# Side-chain replacements in an antibody Fv against a Streptomyces tail terminator

A protein surface that mixes charged, polar and nonpolar groups poses a problem of balance: a binder must cover the nonpolar patches while giving the polar groups partners in place of the water they lose. The site on this tail terminator from Streptomyces was such a surface, with aspartates, asparagines and an arginine lying among leucine, proline and aromatic residues.

Target sequence: MTAYLLPDSEAIVIEAVGVYLDKEFGVKPTIRVAMPNDWYDLFPLVMIRKSSGTARDSNHLDAGVFTVHAFHNSRREASLLARQVRASLKAACTERFRSKSEPGNPGLSHFKEVTGPLYSPGDTQLNHPDVHRFVASYIVHSHR

Starting Fv: VH: QVQLQESGPGLVKPSETLSLTCTVSGFSLTDFSGHWVRQAPGKGLEWLGVIYSDRGTLYNTPFTSRLTISVDTSKNQFSLKLSSVTAADTAVYYCARMPDQIFDHWGQGTLVTVSS VL: EIVLTQSPDFQSVTPKEKVTITCRASQSVLKQLHWYQQKPDQSPKLLIKHASTLESGIPSRFSGSGSGTDFTLTINSLEAEDAATYYCQQSFINLRTFGQGTKLEIK

Here is the predicted structure of the unmutated complex.
């Protein structure tokens, strides 16, 4: 059996979310997979991290669990951003988005909500009153 | 102690690339974002873009195809390149930092004239 | 994009008068609205942050108010040194924008 390298599913997901947020809602938040030192200055900010996942279909398919954090300067706007990310990721999966930045143009194909957007203001050392976060988790399949 | 200073050519020919460098001291670009703002003669302030501490960039919509902002953290410098310039790009160019979403320190500004 | 519209564009003022400058945002920015002063041939200088908080070292004759879409910068008892151009700036979204500016001149 020849070794098979699955695509970088985090890279595909952040690309898809960026494309669909702009396409569907005309919004261009900062999108990251890790929190930079100046993260507070990046708002509105979407942080997406793969928290779990398994290979499927003889290692052709990666079934990843992605945790999405939506940050904004108000609770209402953070909630809206979180719901826009959900809609964008669902649409990208439904339309079988293909990455243009990753080698081999890998795609997305499945969307399942594990936990919908819930208010989670976060554990920040500075406790700024204008830091608001919603957190959600989604299953997304990626493939070549 | 916090200082920013712009440097680069004051005259650029049309269709060429405008290139500026901001040298910072008193803080590190590994911890703070760097911003470029310009002001055409007699006009208001126009935000051009930012480079974040993780080297990610965001450019104002009219400039997304022409603007490149980069950083050299070892020299504590960040730079602007604006391609395909016209007379409309003649302006004073400022670099600035924006901790906590506020422009608290600005460079002194450098005039760049786009002329044949 | 959030458009900030200042009023007036220009104002000729007499020393010791109260001066009011407004900034209107095209959508709510909550209190993420800041004011800068720019004197001729100088860099902008921060005056007011988060709509109403006076920056350290700025004279108490300056004050700010408002939230949402309507904001006001007030100069109580104008001094000659306050002749400058004033800009509002929003930080509610990462695409930063400035108002077009309000120029104050002394009569």
């Amino acid at each position: 059996m020849t070794a098979y390298l699955l695509p970088d599913s985090e890279a595909i997901v952040i690309e898809a979310v960026g494309v669909y947020l702009d396409k569907e809602f005309g919004v261009k938040p900062t999108i990251r997979v890790a929190m930079p030192n100046d993260w507070y200055d990046l708002f509105p900010l979407v942080m997406i991290r793969k928290s779990s996942g398994t290979a499927r279909d003889s290692n052709h398919l990666d079934a990843g669990v992605f945790t999405v954090h939506a940050f904004h300067n108000s609770r209402r706007e953070a909630s809206l951003l979180a719901r826009q990310v959900r809609a964008s990721l669902k649409a990208a999966c439904t339309e079988r988005f293909r990455s243009k930045s990753e080698p081999g143009n890998p795609g997305l194909s499945h969307f399942k909500e594990v936990t919908g957007p819930l208010y989670s203001p976060g554990d920040t050392q500075l406790n700024h009153p204008d830091v608001h976060r919603f957190v959600a988790s989604y299953i997304v399949h990626s493939h070549r | 102690q916090v200082q920013l200073q712009e440097s680069g050519p004051g005259l650029v020919k049309p269709s060429e690339t405008l290139s500026l460098t901001c040298t910072v001291s008193g803080f590190s670009l590994t911890d703070f974002s760097g911003h470029w703002v310009r002001q055409a003669p007699g006009k208001g302030l126009e935000w051009l873009g930012v480079i974040y501490s993780d080297r990610g960039t965001l450019y104002n919509t009219p400039f997304t195809s022409r603007l490149t902002i980069s950083v050299d953290t070892s020299k504590n410098q960040f730079s602007l390149k604006l391609s395909s310039v016209t007379a409309a790009d003649t302006a004073v160019y400022y670099c600035a930092r924006m901790p906590d979403q506020i422009f608290d320190h600005w460079g002194q500004g450098t005039l760049v004239t786009v002329s044949s | 994009e959030i458009v900030l519209t200042q009023s007036p564009d220009f104002q000729s003022v007499t020393p010791k008068e109260k001066v009011t400058i407004t900034c209107r945002a095209s959508q709510s920015v909550l209190k993420q609205l800041h004011w800068y002063q720019q004197k001729p041939d100088q860099s902008p200088k921060l005056l007011i942050k988060h709509a109403s908080t006076l920056e350290s070292g700025i004279p108490s004759r300056f004050s700010g108010s408002g939230s949402g879409t309507d904001f006001t910068l007030t100069i109580n008892s104008l001094e000659a040194e306050d002749a400058a151009t004033y800009y509002c700036q929003q930080s509610f979204i990462n695409l930063r924008t400035f108002g077009q500016g309000t120029k104050l001149e002394i009569k």

Residues are numbered sequentially along each chain, and those of the antibody are marked VH or VL. Every effect on binding described here, like every structure, came from computation rather than experiment. Each step was made on the current lead and compared with it.

## Step 1: VH D54Y and VH M98K

Together, VH D54Y and VH M98K ranked far worse than the starting design. In CDR-H2, VH D54 had formed a salt bridge with target R32 and rested against target P36, while VH M98 in CDR-H3 had grazed target D41. The variant could not be placed reliably on the target. Losing the charge pair was a plausible cause, although the lysine may also have contributed.

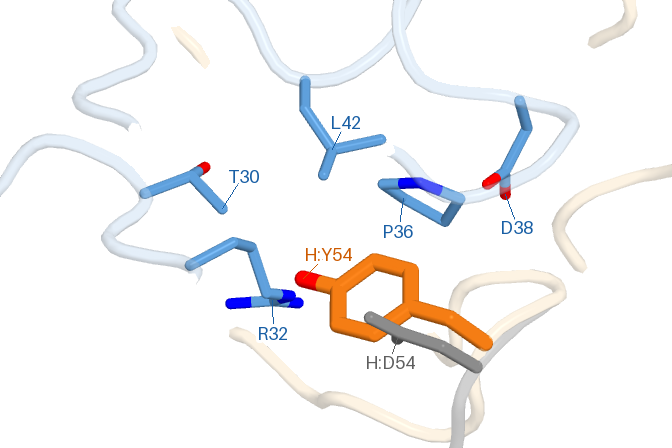
VH D54Y is overlaid on the earlier pose, with the old side chain gray, the new one orange and target residues, including R32 and P36, blue. Each close-up shows one of several predicted models, with close polar atoms joined by dashes; the text follows the consensus of the predictions, so the two can differ.

## Step 2: VH S33P

The CDR-H1 replacement VH S33P was expected to hurt binding greatly. The serine had only brushed target D38, so lost contact hardly explained why no dependable binding mode emerged. Proline restricts the backbone and lacks an amide hydrogen, and it may have distorted the loop.

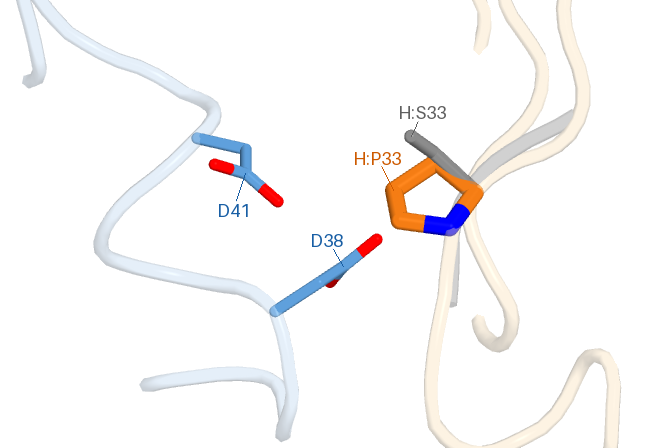
VH S33P is overlaid on the earlier pose near target D38 and D41.

## Step 3: VH T30V and VH D31E

With VH T30V and VH D31E, the design ranked much worse. Both CDR-H1 residues had hydrogen-bonded to target N37, VH T30 through its backbone. The new complex was too uncertain to interpret, but the longer glutamate may have overshot its partner, or valine may have unsettled the loop.

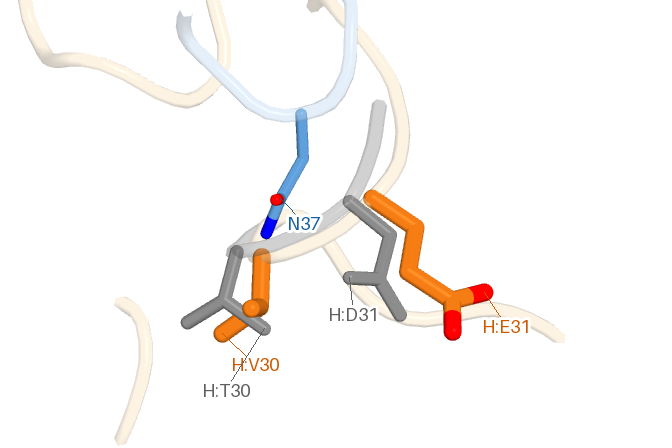
VH T30V and VH D31E are superimposed on the earlier pose beside target N37.

## Step 4: VH Y52W

Enlarging a CDR-H2 ring through VH Y52W gave a far worse ranking. The tyrosine had lain against target L42, whereas the tryptophan variant found no convincing position. An indole can cover a leucine well, so the likelier difficulty was its bulk or shape in this space.

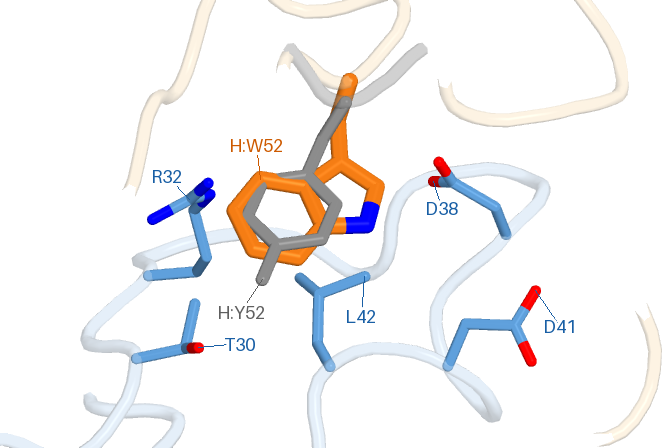
VH Y52W is laid onto the earlier pose near target R32, D38 and L42.

## Step 5: VL L30F and VL F92L

The pair VL L30F and VL F92L ranked far worse. VL L30 in CDR-L1 had contacted target S74, and VL F92 in CDR-L3 had covered target H72 and E77. Without a trustworthy model, crowding by the added ring could not be distinguished from loss of the original aromatic surface.

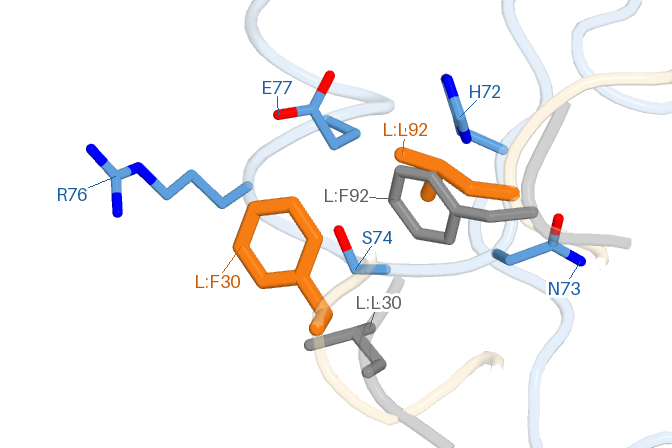
VL L30F and VL F92L appear with target H72, S74 and E77.

## Step 6: VH T30Y and VH S33T

Combining VH T30Y with VH S33T was expected to hurt severely. The backbone of VH T30 had bonded to target N37, and VH S33 had lightly touched target D38. Both replacements added bulk to CDR-H1 and perhaps shifted it, but the variant's placement remained unresolved.

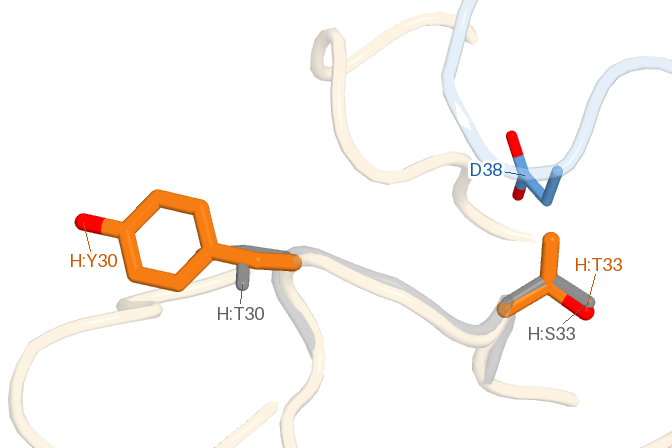
VH T30Y and VH S33T are overlaid on the earlier pose with target D38.

## Step 7: VL N94F

On its own, VL N94F ranked much worse. This CDR-L3 asparagine had hydrogen-bonded to target T30 and leaned on target P44, and no reliable complex was predicted without it. Phenylalanine is larger and has no polar group, which suggested that the position needed a compact hydrogen-bonding side chain.

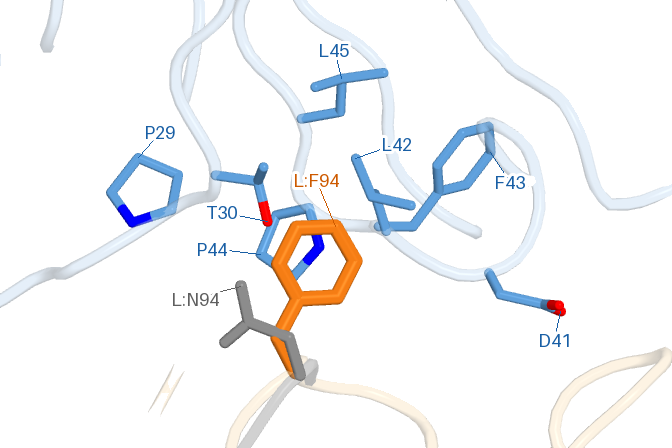
VL N94F is superimposed on the earlier pose near target T30, F43 and P44.

## Step 8: VH D100F and VL N94L

A far worse ranking followed VH D100F and VL N94L. VH D100 in CDR-H3 had contacted target Y40 and bonded through its backbone to target D41, whose negative charge lay close to its own. Phenylalanine removed that possible repulsion, yet the variant had no credible pose. Leucine could not keep the VL N94 bond to target T30, which alone might have explained the result.

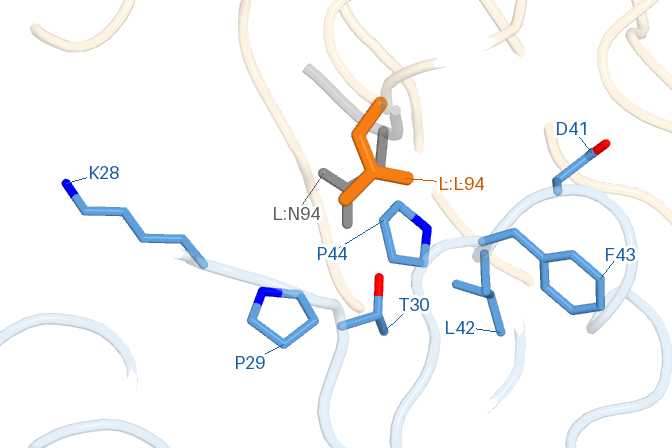
VL N94L is shown with target K28, T30 and P44.

## Step 9: VH Y52H and VL F92Y

VH Y52H with VL F92Y ranked better, and this variant became the current lead. The histidine kept the contact with target L42 and also met target D38, forming a hydrogen bond to it. Neighboring VH S53 gained a bond to the backbone of target N37. VL Y92 covered target H72 and E77, as phenylalanine had.

A small ring able to donate a hydrogen bond seemed well suited to a place between a leucine and an aspartate. Because the replacements came together, however, neither could be credited alone.

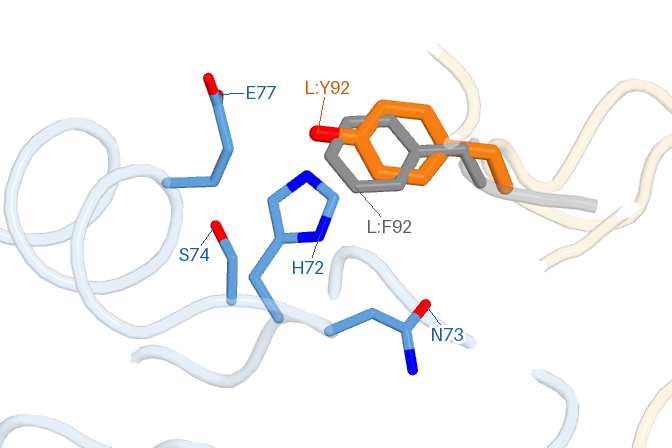
VL F92Y is shown beside target H72, N73, S74 and E77.

## Step 10: VH F32Y and VH I102T

The replacements VH F32Y and VH I102T were expected to help, and both were carried forward. At VH position 32 in CDR-H1, either ring only skimmed target D38. At VH position 102 in CDR-H3, neither residue made lasting contact with the target. Both changes added a hydroxyl group, but the contacts did not explain the gain.

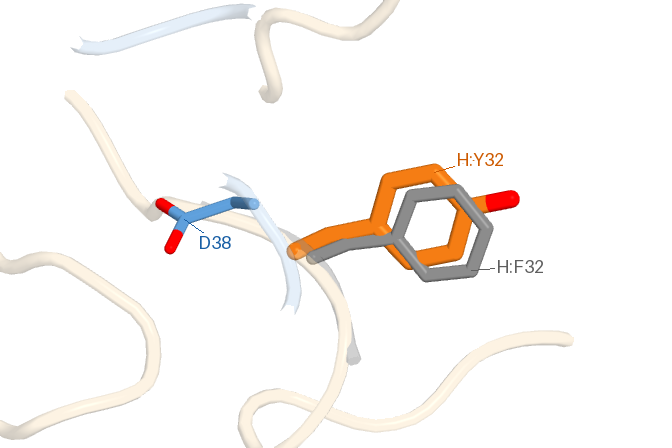
VH F32Y is shown near target D38.

## Step 11: VH D54A and VL I93R

Introducing VH D54A and VL I93R made the design rank far worse. Alanine could not form the salt bridge to target R32, and arginine put a long, charged side chain where VL I93 in CDR-L3 had brushed nonpolar target F43 and P44. No clear binding mode remained. The result echoed step 1, although VH D54 was again changed alongside another residue.

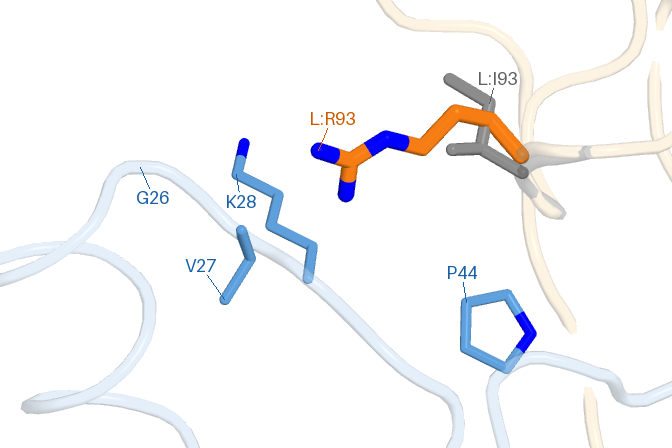
VL I93R is laid onto the earlier pose near target K28 and P44.

## Step 12: VH D100N

Exchanging an acid for its amide, VH D100N ranked worse and was not kept. The backbone bond to target D41 survived, but two hydrogen bonds present in the current lead disappeared: VH Q101 to target N73, and VL Y92 to target E77. The aspartate may therefore have supported the wider geometry of the interface.

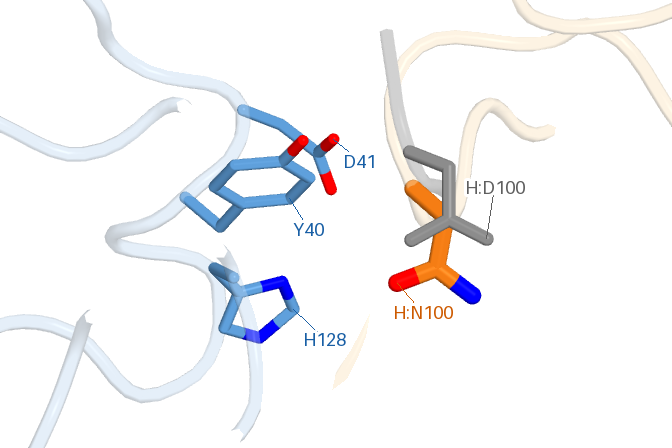
VH D100N appears with target Y40, D41 and H128.

## Step 13: VL L30Q and VL N94W

VL L30Q and VL N94W together were expected to hurt greatly. In the current lead, VL L30 rested against target N73, while VL N94 bonded to target T30 and the backbone of target K28. The variant's orientation was uncertain. Tryptophan probably could not reproduce the small amide's bonds, consistent with steps 7 and 8, though the glutamine's share was unknown.

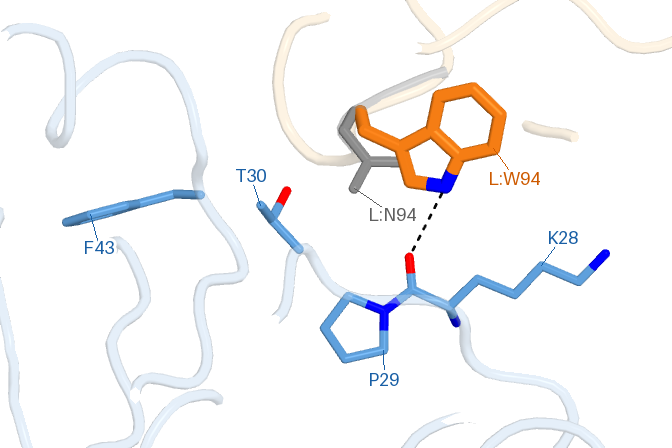
VL N94W is shown with target K28, P29, T30 and F43.

## Step 14: VH P99S

The single replacement VH P99S ranked better and entered the current lead. Like proline, serine made only marginal contact with target D41, but adjacent VH M98 now settled against that residue. Releasing proline's backbone constraint may have let CDR-H3 fit more closely.

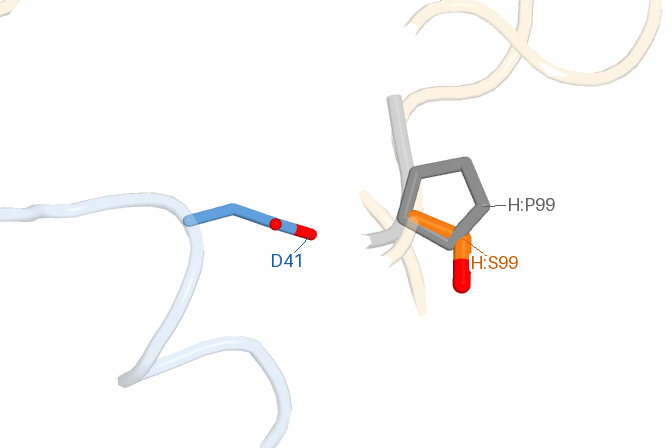
VH P99S is shown beside target D41.

## Step 15: VH H52K and VH D100F

The design carrying VH H52K and VH D100F ranked much worse. VH H52 had bonded to target D38 and contacted target L42, and the VH D100 backbone had bonded to target D41. Although lysine could in principle pair with an aspartate, no dependable complex emerged. Loss of the histidine ring, added bulk in CDR-H3, or both could have been responsible.

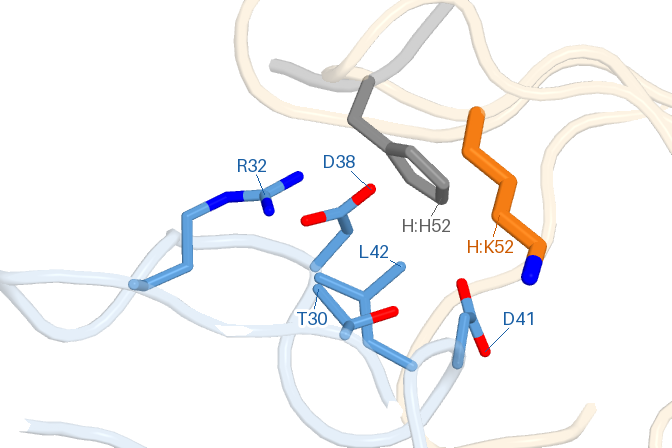
VH H52K appears among target R32, D38, D41 and L42.

## Step 16: VH T30Q

VH T30Q left the ranking essentially unchanged and was not adopted. Glutamine retained the hydrogen bond to target N37, presumably because that bond used the antibody's backbone. This tolerance hinted that steps 3 and 6 had suffered from their particular side chains or from the accompanying replacements.

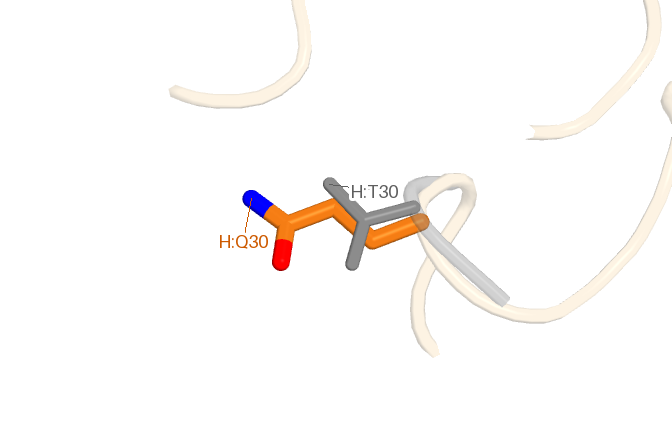
VH T30Q is shown with no target residue near enough to be drawn.

## Step 17: VL L30G and VL Y92F

With VL L30G and VL Y92F, the design ranked about the same, so the current lead stood. Glycine gave up the contact with target N73. Phenylalanine lost the hydrogen bond to target E77 but still covered it and target H72. Unless the changes offset each other, the ring mattered more than either its hydroxyl or the leucine.

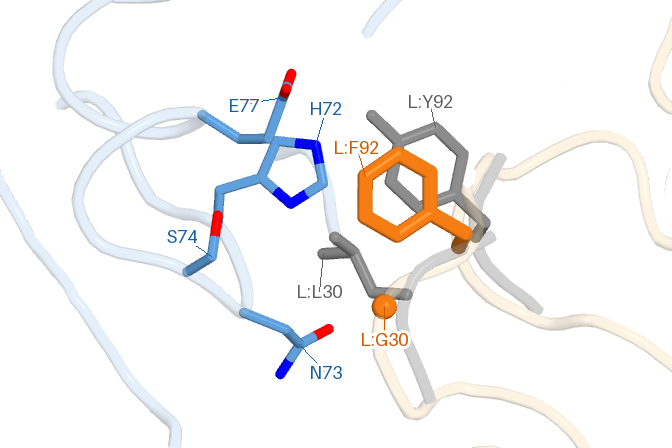
VL L30G and VL Y92F appear with target H72, N73, S74 and E77.

## The resulting design and what the predictions favored

The best design was the lead from step 14, which ranked far better than the start. It carried VH F32Y, VH Y52H, VH P99S, VH I102T and VL F92Y, and its interface was predicted with confidence.

Final Fv: VH: QVQLQESGPGLVKPSETLSLTCTVSGFSLTDYSGHWVRQAPGKGLEWLGVIHSDRGTLYNTPFTSRLTISVDTSKNQFSLKLSSVTAADTAVYYCARMSDQTFDHWGQGTLVTVSS VL: EIVLTQSPDFQSVTPKEKVTITCRASQSVLKQLHWYQQKPDQSPKLLIKHASTLESGIPSRFSGSGSGTDFTLTINSLEAEDAATYYCQQSYINLRTFGQGTKLEIK

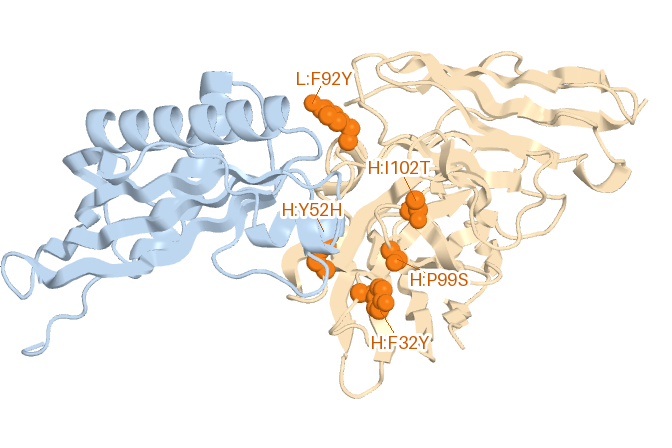
The whole final complex is shown with the target pale blue, the binder pale orange and the side chains that differ from the start as orange spheres.

The predictions favored compact polar partners for target N37 and D38, supplied by VH D31, VH H52, VH S53 and the backbone of VH T30, together with an acid at VH position 54 facing target R32. Around target Y40 and D41, the interface rested on VH M98, VH D100 and VH Q101, supported by VL H50 and VL R96. Aspartate was preferred to asparagine at VH position 100, and serine to proline at VH position 99. In CDR-L3, the favored designs kept an aromatic ring at VL position 92 against target H72 and E77, and a small amide at VL position 94 for target K28 and T30.

The clearest choices to avoid, each tested alone, were proline at VH position 33, tryptophan at VH position 52 and phenylalanine at VL position 94. Paired replacements also argued, less directly, against removing the VH D54 charge or placing phenylalanine at VH position 100. Overall, predicted binding was best served by closely fitted hydrogen-bonding groups, and it fell wherever they gave way to bulkier hydrophobic side chains.